Side-chain substitutions in a minibinder against cytochrome C554

The target is cytochrome C554 from Geobacteraceae.

Target sequence: MVKRAACLTAAFLLAMAVHAQSGYSQPAADEYAGVETCAGCHEELVAGWKTTRHAKAFATLQKKHQETLGHCLKCHVTGFEKEGGFMDGELTPHLAGVQCEVCHGAAAAHAANPDSKKGLVARPGEDTCRECHTKGQDPKFDFHNKKLLVHGAAKKGGK

Starting binder sequence: MVKEEEVEIKSARIFKLKGYDVLRIITDDRVLIFKKEDGEWKLLRIYYSNKDIKGYYAELEIKGDKVKVIVDTYYEGKLIERTIYRGKLKN

The two are predicted to dock like this:
Amino acid sequence: MVKRAACLTAAFLLAMAVHAQSGYSQPAADEYAGVETCAGCHEELVAGWKTTRHAKAFATLQKKHQETLGHCLKCHVTGFEKEGGFMDGELTPHLAGVQCEVCHGAAAAHAANPDSKKGLVARPGEDTCRECHTKGQDPKFDFHNKKLLVHGAAKKGGK
Amino acid sequence: MVKEEEVEIKSARIFKLKGYDVLRIITDDRVLIFKKEDGEWKLLRIYYSNKDIKGYYAELEIKGDKVKVIVDTYYEGKLIERTIYRGKLKN
Repeated sequence: MVKRAACLTAAFLLAMAVHAQSGYSQPAADEYAGVETCAGCHEELVAGWKTTRHAKAFATLQKKHQETLGHCLKCHVTGFEKEGGFMDGELTPHLAGVQCEVCHGAAAAHAANPDSKKGLVARPGEDTCRECHTKGQDPKFDFHNKKLLVHGAAKKGGK
Repeated sequence: MVKEEEVEIKSARIFKLKGYDVLRIITDDRVLIFKKEDGEWKLLRIYYSNKDIKGYYAELEIKGDKVKVIVDTYYEGKLIERTIYRGKLKN
């Protein structure tokens, strides 16, 4: 309901955007929504994730003054260099940290139309984790055990 | 002596974010973010892939759909490298 009521408000804004020749429309399939949007339907999972080291990953770079290194940044934020992904802590703070969409795929389209799961990965495999947890960066990474930690204390929640 | 090289831009796109025009330029070794303030493009951020950079200066020129960025890289106060990025805006 709230998202549909916002659509009525967005319809007014869309009319204004059309007058300004804005390309703003429905989110692209590969566009990132950010974790607070996920919380609207997945509240307990997001609450658990917020306690994890993935949630704090961008702050960790800032503390070490390394947030301007692209190689570091790509594994500490969501969607770096990707369409609609993280650009800067000031411009796109809502994509800081290693969020749901890093593992499950970009989900702005899913958030706008929950019946669609196009582009989403329900159960990410080890290869997804290994994009950042390489043998050089994390020699002690054990996929089987570490995958149990990514949602924090969130309950099984049926999926 | 200053090294000078020309590099092709992989992607140059303008976005609207938080009411600003934002230009993102992606190259093989950098991502540059410019924000348009008061009619002028101002460098907001440069991301570097492999080096601990002590200082840089960037100038942006856009003519039609053609984009040129000159990045001057400084080490210990001396200009050591000039990189010229060229490409086109993507719709």

All structures and binding effects described here come from computation rather than measurement.

The first mutant combines V22I and R45Q. In the starting binder, V22 on strand 3 rests against the target's L91, and R45 on strand 5 forms a salt bridge with the target's D88. In our computational screen, the pair is predicted to leave binding about unchanged, so the starting design remains the running best. The pose shifts, with I22 still touching L91 and Q45 only grazing the target's T68 and D88. Isoleucine preserves the branched, hydrophobic character of valine. The salt bridge seems dispensable in this setting, although the two substitutions could be offsetting each other.

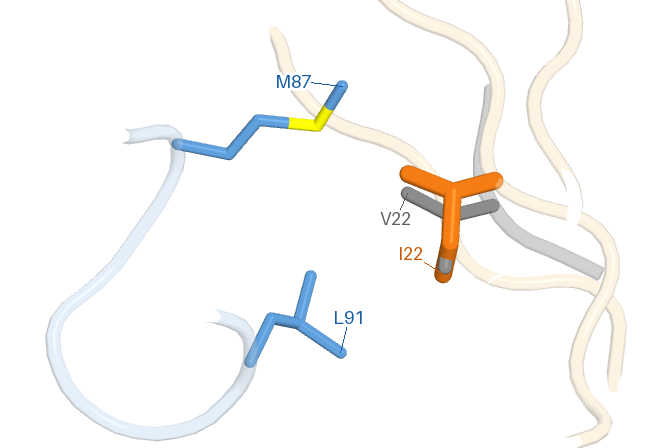
V22I beside the target's M87 and L91, with the old side chain in gray, the new one in orange and target residues in blue. Throughout, dashed lines are the polar contacts of just the one model drawn; only those that persist from model to model count as bonds in the text.

The next mutant carries K16P and Y47D. The binder's K16, on strand 2, has no lasting contact with the target, while Y47, on strand 5, lies against the target's T68, L73 and F80. In simulations of the complex, this variant is predicted to bind far less favorably than the running best, and it is dropped. No reliable pose emerges. Proline removes a backbone hydrogen-bond donor and may disrupt the strand, while aspartate replaces an aromatic ring with a charge beside a largely hydrophobic patch. Either could be responsible.

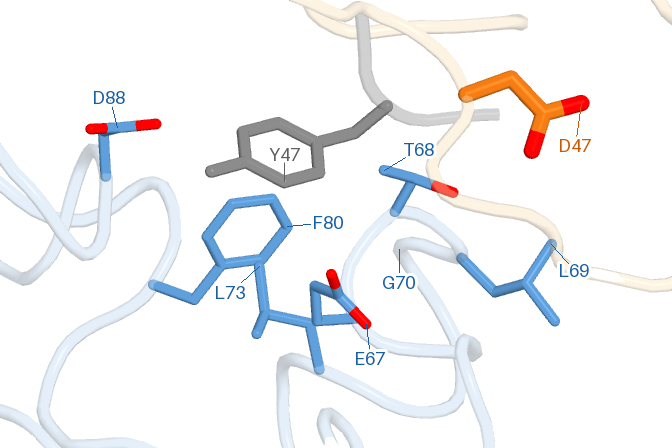
Y47D, overlaid on the earlier pose, with target residues including T68, L73, F80 and D88.

L44Y changes a strand 5 leucine that touches the target's D88 and L91. Of the two, the running best and the L44Y variant, the better predicted binder is the variant, which becomes the new running best. Y44 keeps both contacts and adds a hydrogen bond to D88. The pose shifts so that the binder's F15, K18 and V22 gain contacts with the target's G84, P93 and M87, respectively, while the binder's V31 leaves the target's F80. Tyrosine probably suits this site because its ring can cover a leucine while its hydroxyl reaches the nearby carboxylate.

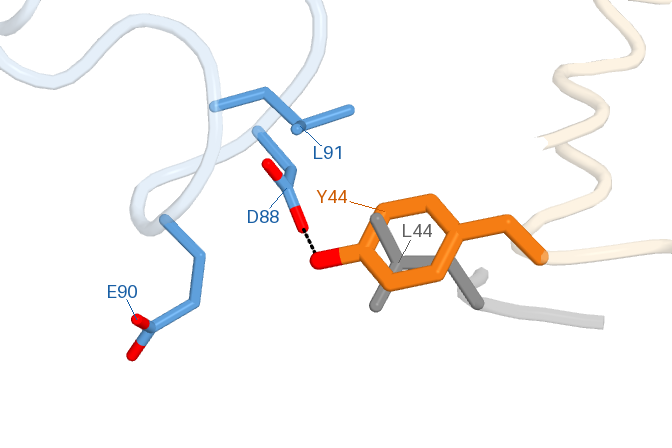
L44Y with the target's D88, E90 and L91.

L17A shortens a strand 2 leucine that sits against the target's M87. The variant is expected to leave the binder less able to bind the target, and L17 is kept. A17 touches the target's L91 but no longer M87, and the binder's R24 picks up a contact with the target's E83. A lone methyl group probably covers too little of this hydrophobic surface to stand in for leucine.

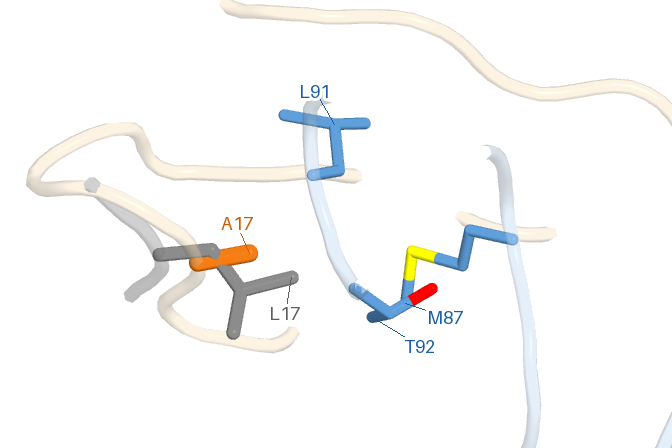
L17A with the target's M87, L91 and T92.

Y44L and R45K are tested together. In the running best, Y44 hydrogen-bonds to the target's D88 and touches L91, while R45 lies along D88 and forms a salt bridge with it. Incorporating the pair is predicted to reduce affinity, so neither is kept. K45 preserves the salt bridge, but L44 cannot make the hydrogen bond. The pose shifts, and the binder's F15 and K18 lose the contacts they gained with L44Y. This fits the earlier evidence for tyrosine at position 44, though the lysine may also contribute.

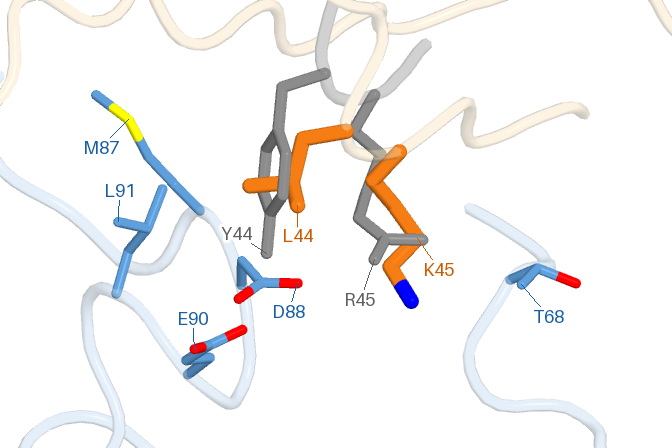
Y44L and R45K with target residues including D88, E90 and L91.

L17I swaps the binder leucine that touches the target's M87 for its isomer. The screen predicts essentially no change in binding, and the running best stands. I17 reaches both M87 and the target's L91, while small gains and losses occur elsewhere in the interface. Taken with the alanine result, this suggests that position 17 needs hydrophobic bulk more than one exact shape.

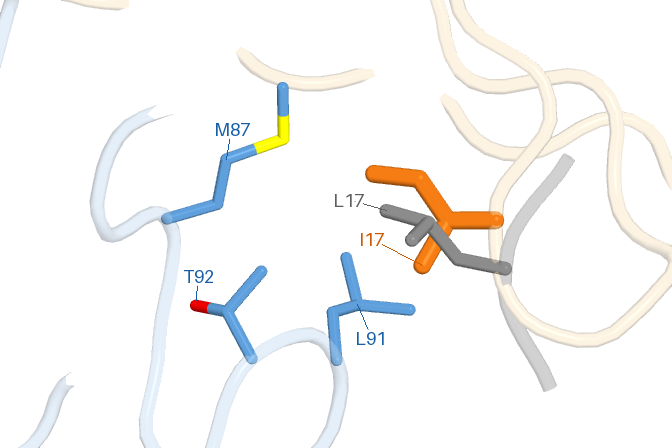
L17I with the target's M87, L91 and T92.

V22K replaces the binder valine that now sits against both M87 and L91 of the target. In simulations, the variant is predicted to bind much less favorably than the running best, and it is discarded. It has no dependable pose, so its contacts cannot be read. The likely difficulty is that a long, charged side chain is forced against two nonpolar ones, where it would lose water without finding a partner for its charge. Isoleucine, tolerated here earlier, poses no such problem.

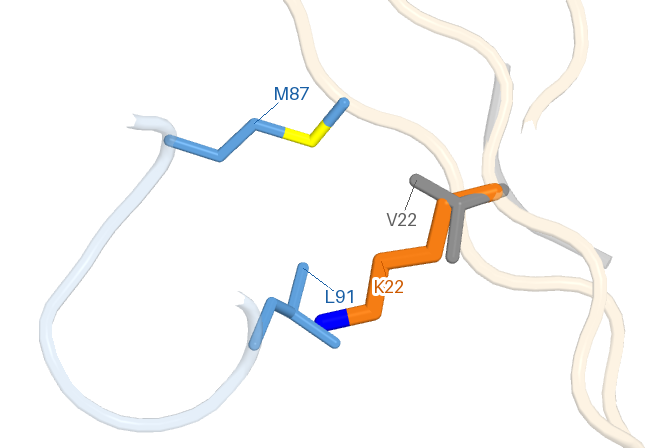
V22K, overlaid on the earlier pose, with the target's M87 and L91.

R13N and R45N replace two binder arginines. R13, on strand 2, forms salt bridges with the target's E31 and E83, and R45 forms one with the target's D88. Between the running best and this variant, the running best is by far the better predicted binder, and it stays. The variant does not settle into a credible pose. Asparagine is short and neutral, so it cannot reproduce these charge pairs. The earlier tolerance of R45Q casts some suspicion on position 13, but R13N is never tested alone.

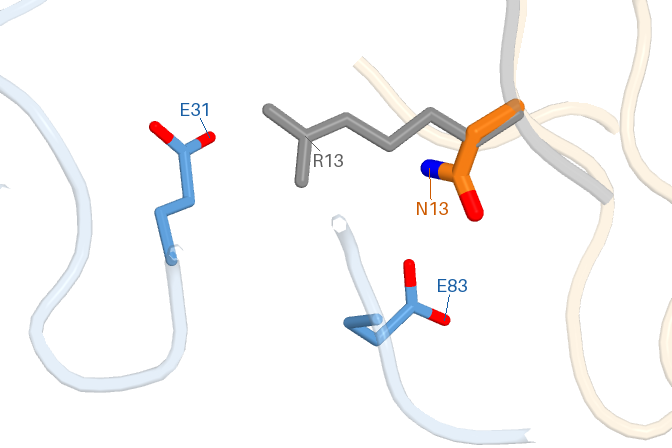
R13N, overlaid on the earlier pose, with the target's E31 and E83.

D52L alters a binder loop residue that has no persistent contact with the target. The variant is expected to be about as able to bind as the running best, and it is not adopted. The pose shifts, but L52 finds no stable partner either. An added hydrophobic side chain presumably offers little unless it is held against a matching surface.

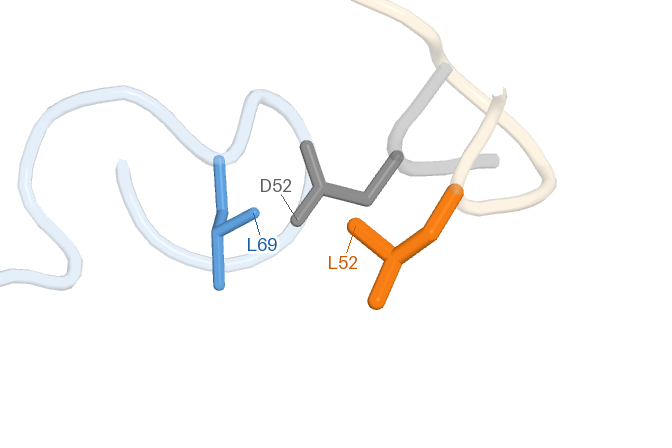
D52L near the target's L69.

Another mutant pairs R24E with R45P. The binder's R24, on strand 3, hydrogen-bonds to the backbone of the target's K82, forms a salt bridge with E83 and rests on M87, while R45 pairs with the target's D88. Incorporating both is predicted to reduce affinity sharply, and the arginines stay. In a shifted pose, E24 only brushes the target's G84 and M87, and P45 lies against the target's G70, L73 and F80. Reversing a charge beside an acidic loop and putting proline into a strand are both plausible causes, and this mutant cannot separate them.

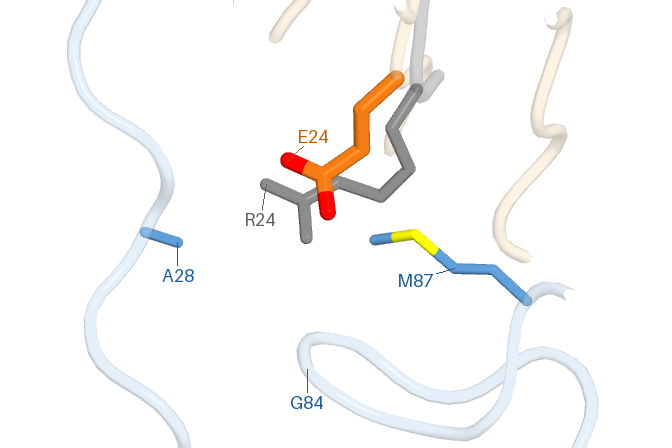
R24E, with the old binder overlaid on the new pose, near the target's A28, G84 and M87.

V22A and Y48S both shrink a binder side chain. V22 touches the target's M87 and L91, whereas Y48, on strand 5, only skims the target's G70. The screen predicts that the pair greatly weakens binding, so it is set aside. The pose shifts, A22 has no lasting contact, and S48 lightly touches the target's T68, L69 and G70. Lost hydrophobic packing at position 22 is the more obvious explanation, although the serine may share the blame.

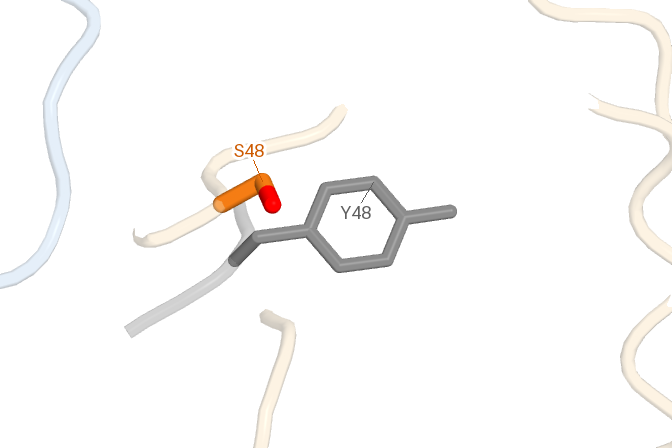
Y48S, with no target residue close enough to be drawn.

I26Y puts an aromatic ring in place of a strand 3 isoleucine that leans on the target's E81. In simulations, the variant is predicted to bind less favorably than the running best, which is retained. Y26 still touches E81 but adds no hydrogen bond. Elsewhere, the binder's V22 loses contact with the target's M87, and R45 no longer packs against the target's D88. The larger ring may nudge the binder out of its fit without offering anything in return.

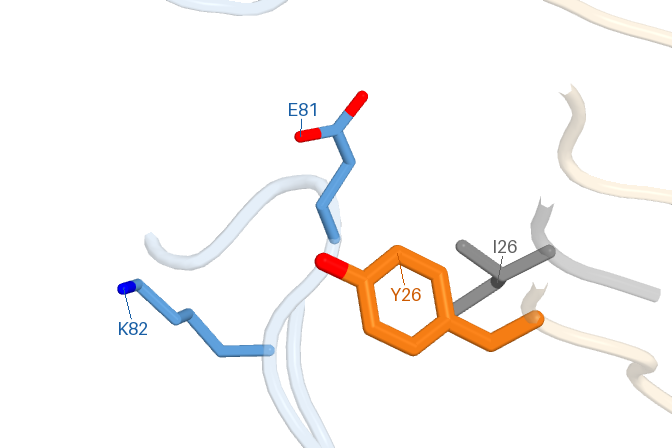
I26Y with the target's E81 and K82.

F15Y and Y48N come next. The binder's F15, on strand 2, lies against the target's G84 and M87, and Y48 has only its glancing contact with the target's G70. Of the two designs, the better predicted binder is the variant, and both substitutions pass into the running best. Y15 retains the ring's contacts, adds one with the target's D30 and hydrogen-bonds to the backbone of G84. N48 just reaches the target's G70 and H71. As the pose shifts, the binder's R24 loses its salt bridge with the target's E83 and gains a hydrogen bond to the backbone of F86. The added hydroxyl at position 15 is an appealing explanation, but its effect is not isolated from that of Y48N.

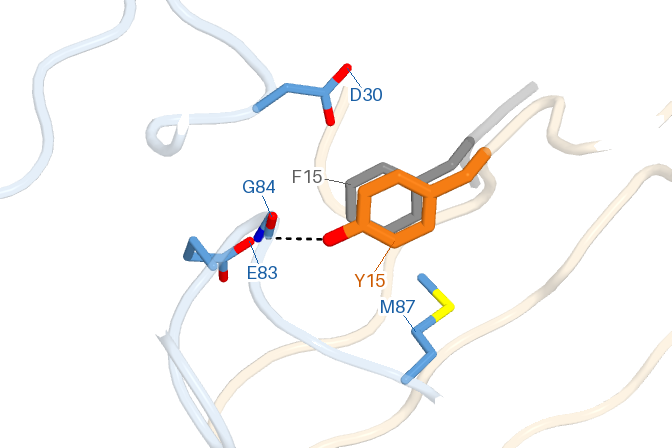
F15Y with the target's D30, E83, G84 and M87.

Y56E and Y57R replace two strand 6 tyrosines of the binder, neither in regular contact with the target. The variant is expected to be better able to bind, and it takes over as the running best. E56 and R57 also have no regular contact with the target. Elsewhere, the binder's N48 gains a backbone-to-backbone hydrogen bond with the target's H71, and the binder's S49 gains hydrogen bonds to the target's K74 and E81. The effect is presumably indirect, perhaps through the positioning of the nearby loop, but the contacts do not show how it arises or which substitution matters.

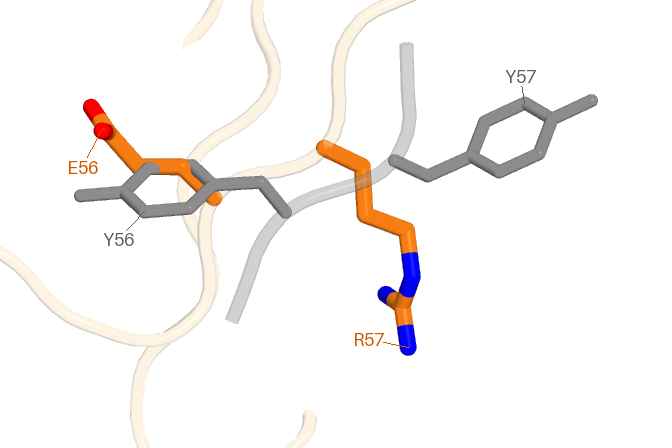
Y56E and Y57R, with no target residue close enough to be drawn.

V31T and Y44F add a hydroxyl at one binder position and remove one at another. V31, on strand 4, touches the target's F80 and E81, while Y44 hydrogen-bonds to the target's D88 and touches L91. Incorporating the pair is predicted to lower affinity greatly, so the running best is unchanged. T31 hydrogen-bonds to E81 but loses F80. F44 touches the target's D88, E90 and L91 without the hydrogen bond, and the binder's Y15 and L17 also lose contacts. The result is consistent with a preference for a nonpolar residue at 31 and a hydroxyl at 44, though it establishes neither separately.

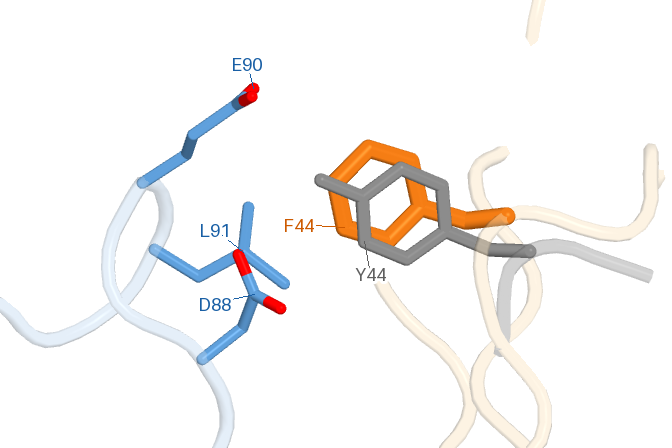
Y44F with the target's D88, E90 and L91.

Y15A is combined with V31K. The binder's Y15 now hydrogen-bonds to the target's E83 and the backbone of G84 while covering M87, and V31 rests against the target's F80 and E81. The screen predicts much weaker binding, and both substitutions are rejected. A15 has no stable contact. K31 touches F80 and hydrogen-bonds to the target backbone at F80 and F86, but the salt bridge between the binder's R13 and the target's E31 disappears. The new hydrogen bonds apparently cannot make up for removing the ring, placing a charge beside F80, or both.

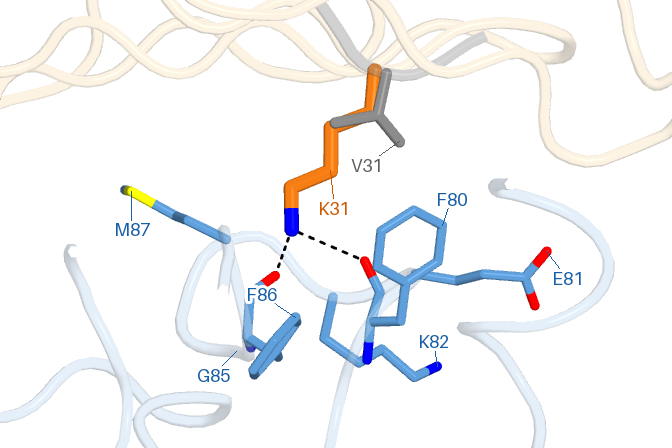
V31K with target residues including F80, E81 and F86.

R24W replaces the binder arginine that hydrogen-bonds to the target backbone at K82 and F86 and lies against G85 and M87. In simulations, the variant is predicted to bind less favorably than the running best, so R24 stays. W24 spreads across the target's K82, E83, G84, G85 and M87 but makes neither hydrogen bond, and the binder's V31 loses the target's F80. Broader contact seems a poor exchange for arginine's ability to donate hydrogen bonds to separate backbone carbonyls.

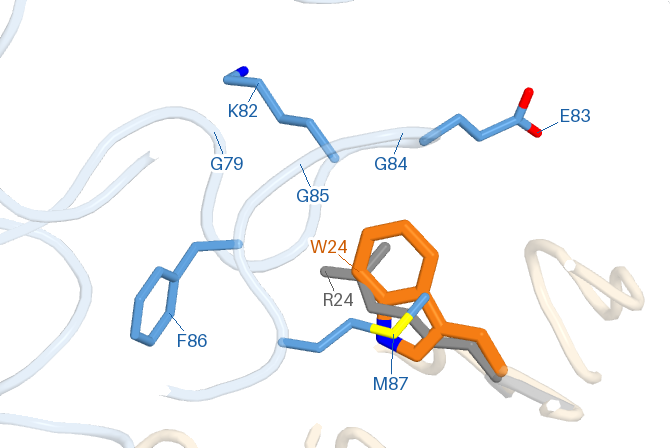
R24W, with the old binder overlaid on the new pose, beside target residues including K82, G85, F86 and M87.

The overall best design carries F15Y, L44Y, Y48N, Y56E and Y57R. It is predicted to bind far better than the starting design, with a confidently modelled interface.

Final binder sequence: MVKEEEVEIKSARIYKLKGYDVLRIITDDRVLIFKKEDGEWKLYRIYNSNKDIKGERAELEIKGDKVKVIVDTYYEGKLIERTIYRGKLKN

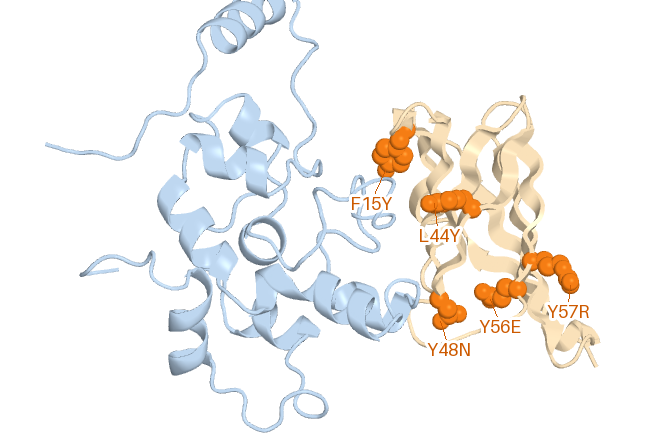
The final complex, with the target in pale blue, the binder in pale orange and the side chains that differ from the start as orange spheres.

The predictions favor a binder that covers the target's exposed M87 and L91 with hydrophobic side chains. Leucine or isoleucine serves at binder position 17, and valine or isoleucine at 22, with I33 also touching M87. The binder's V31 and Y47 cover the target's F80, although the evidence for each comes from paired substitutions.

Around these nonpolar contacts, the predictions favor side chains that both pack and donate hydrogen bonds. These are tyrosine at binder position 44 for the target's D88, arginine at 24 for the backbone of K82 and F86, and probably tyrosine at 15 for E83 and G84. The binder's R13 and R45 pair with the target's E31 and D88, though the charge at 45 appears less essential, and the binder's N48 and S49 hydrogen-bond to the target's helix at H71 and K74.

The predictions disfavor alanine at binder position 17, lysine at 22, tyrosine at 26 and tryptophan at 24. With less certainty, because they come only in pairs, they also argue against prolines in the strands, acidic residues at 24 or 47, polar residues at 31, alanine at 15 or 22, and removing the arginines at 13 and 45 together.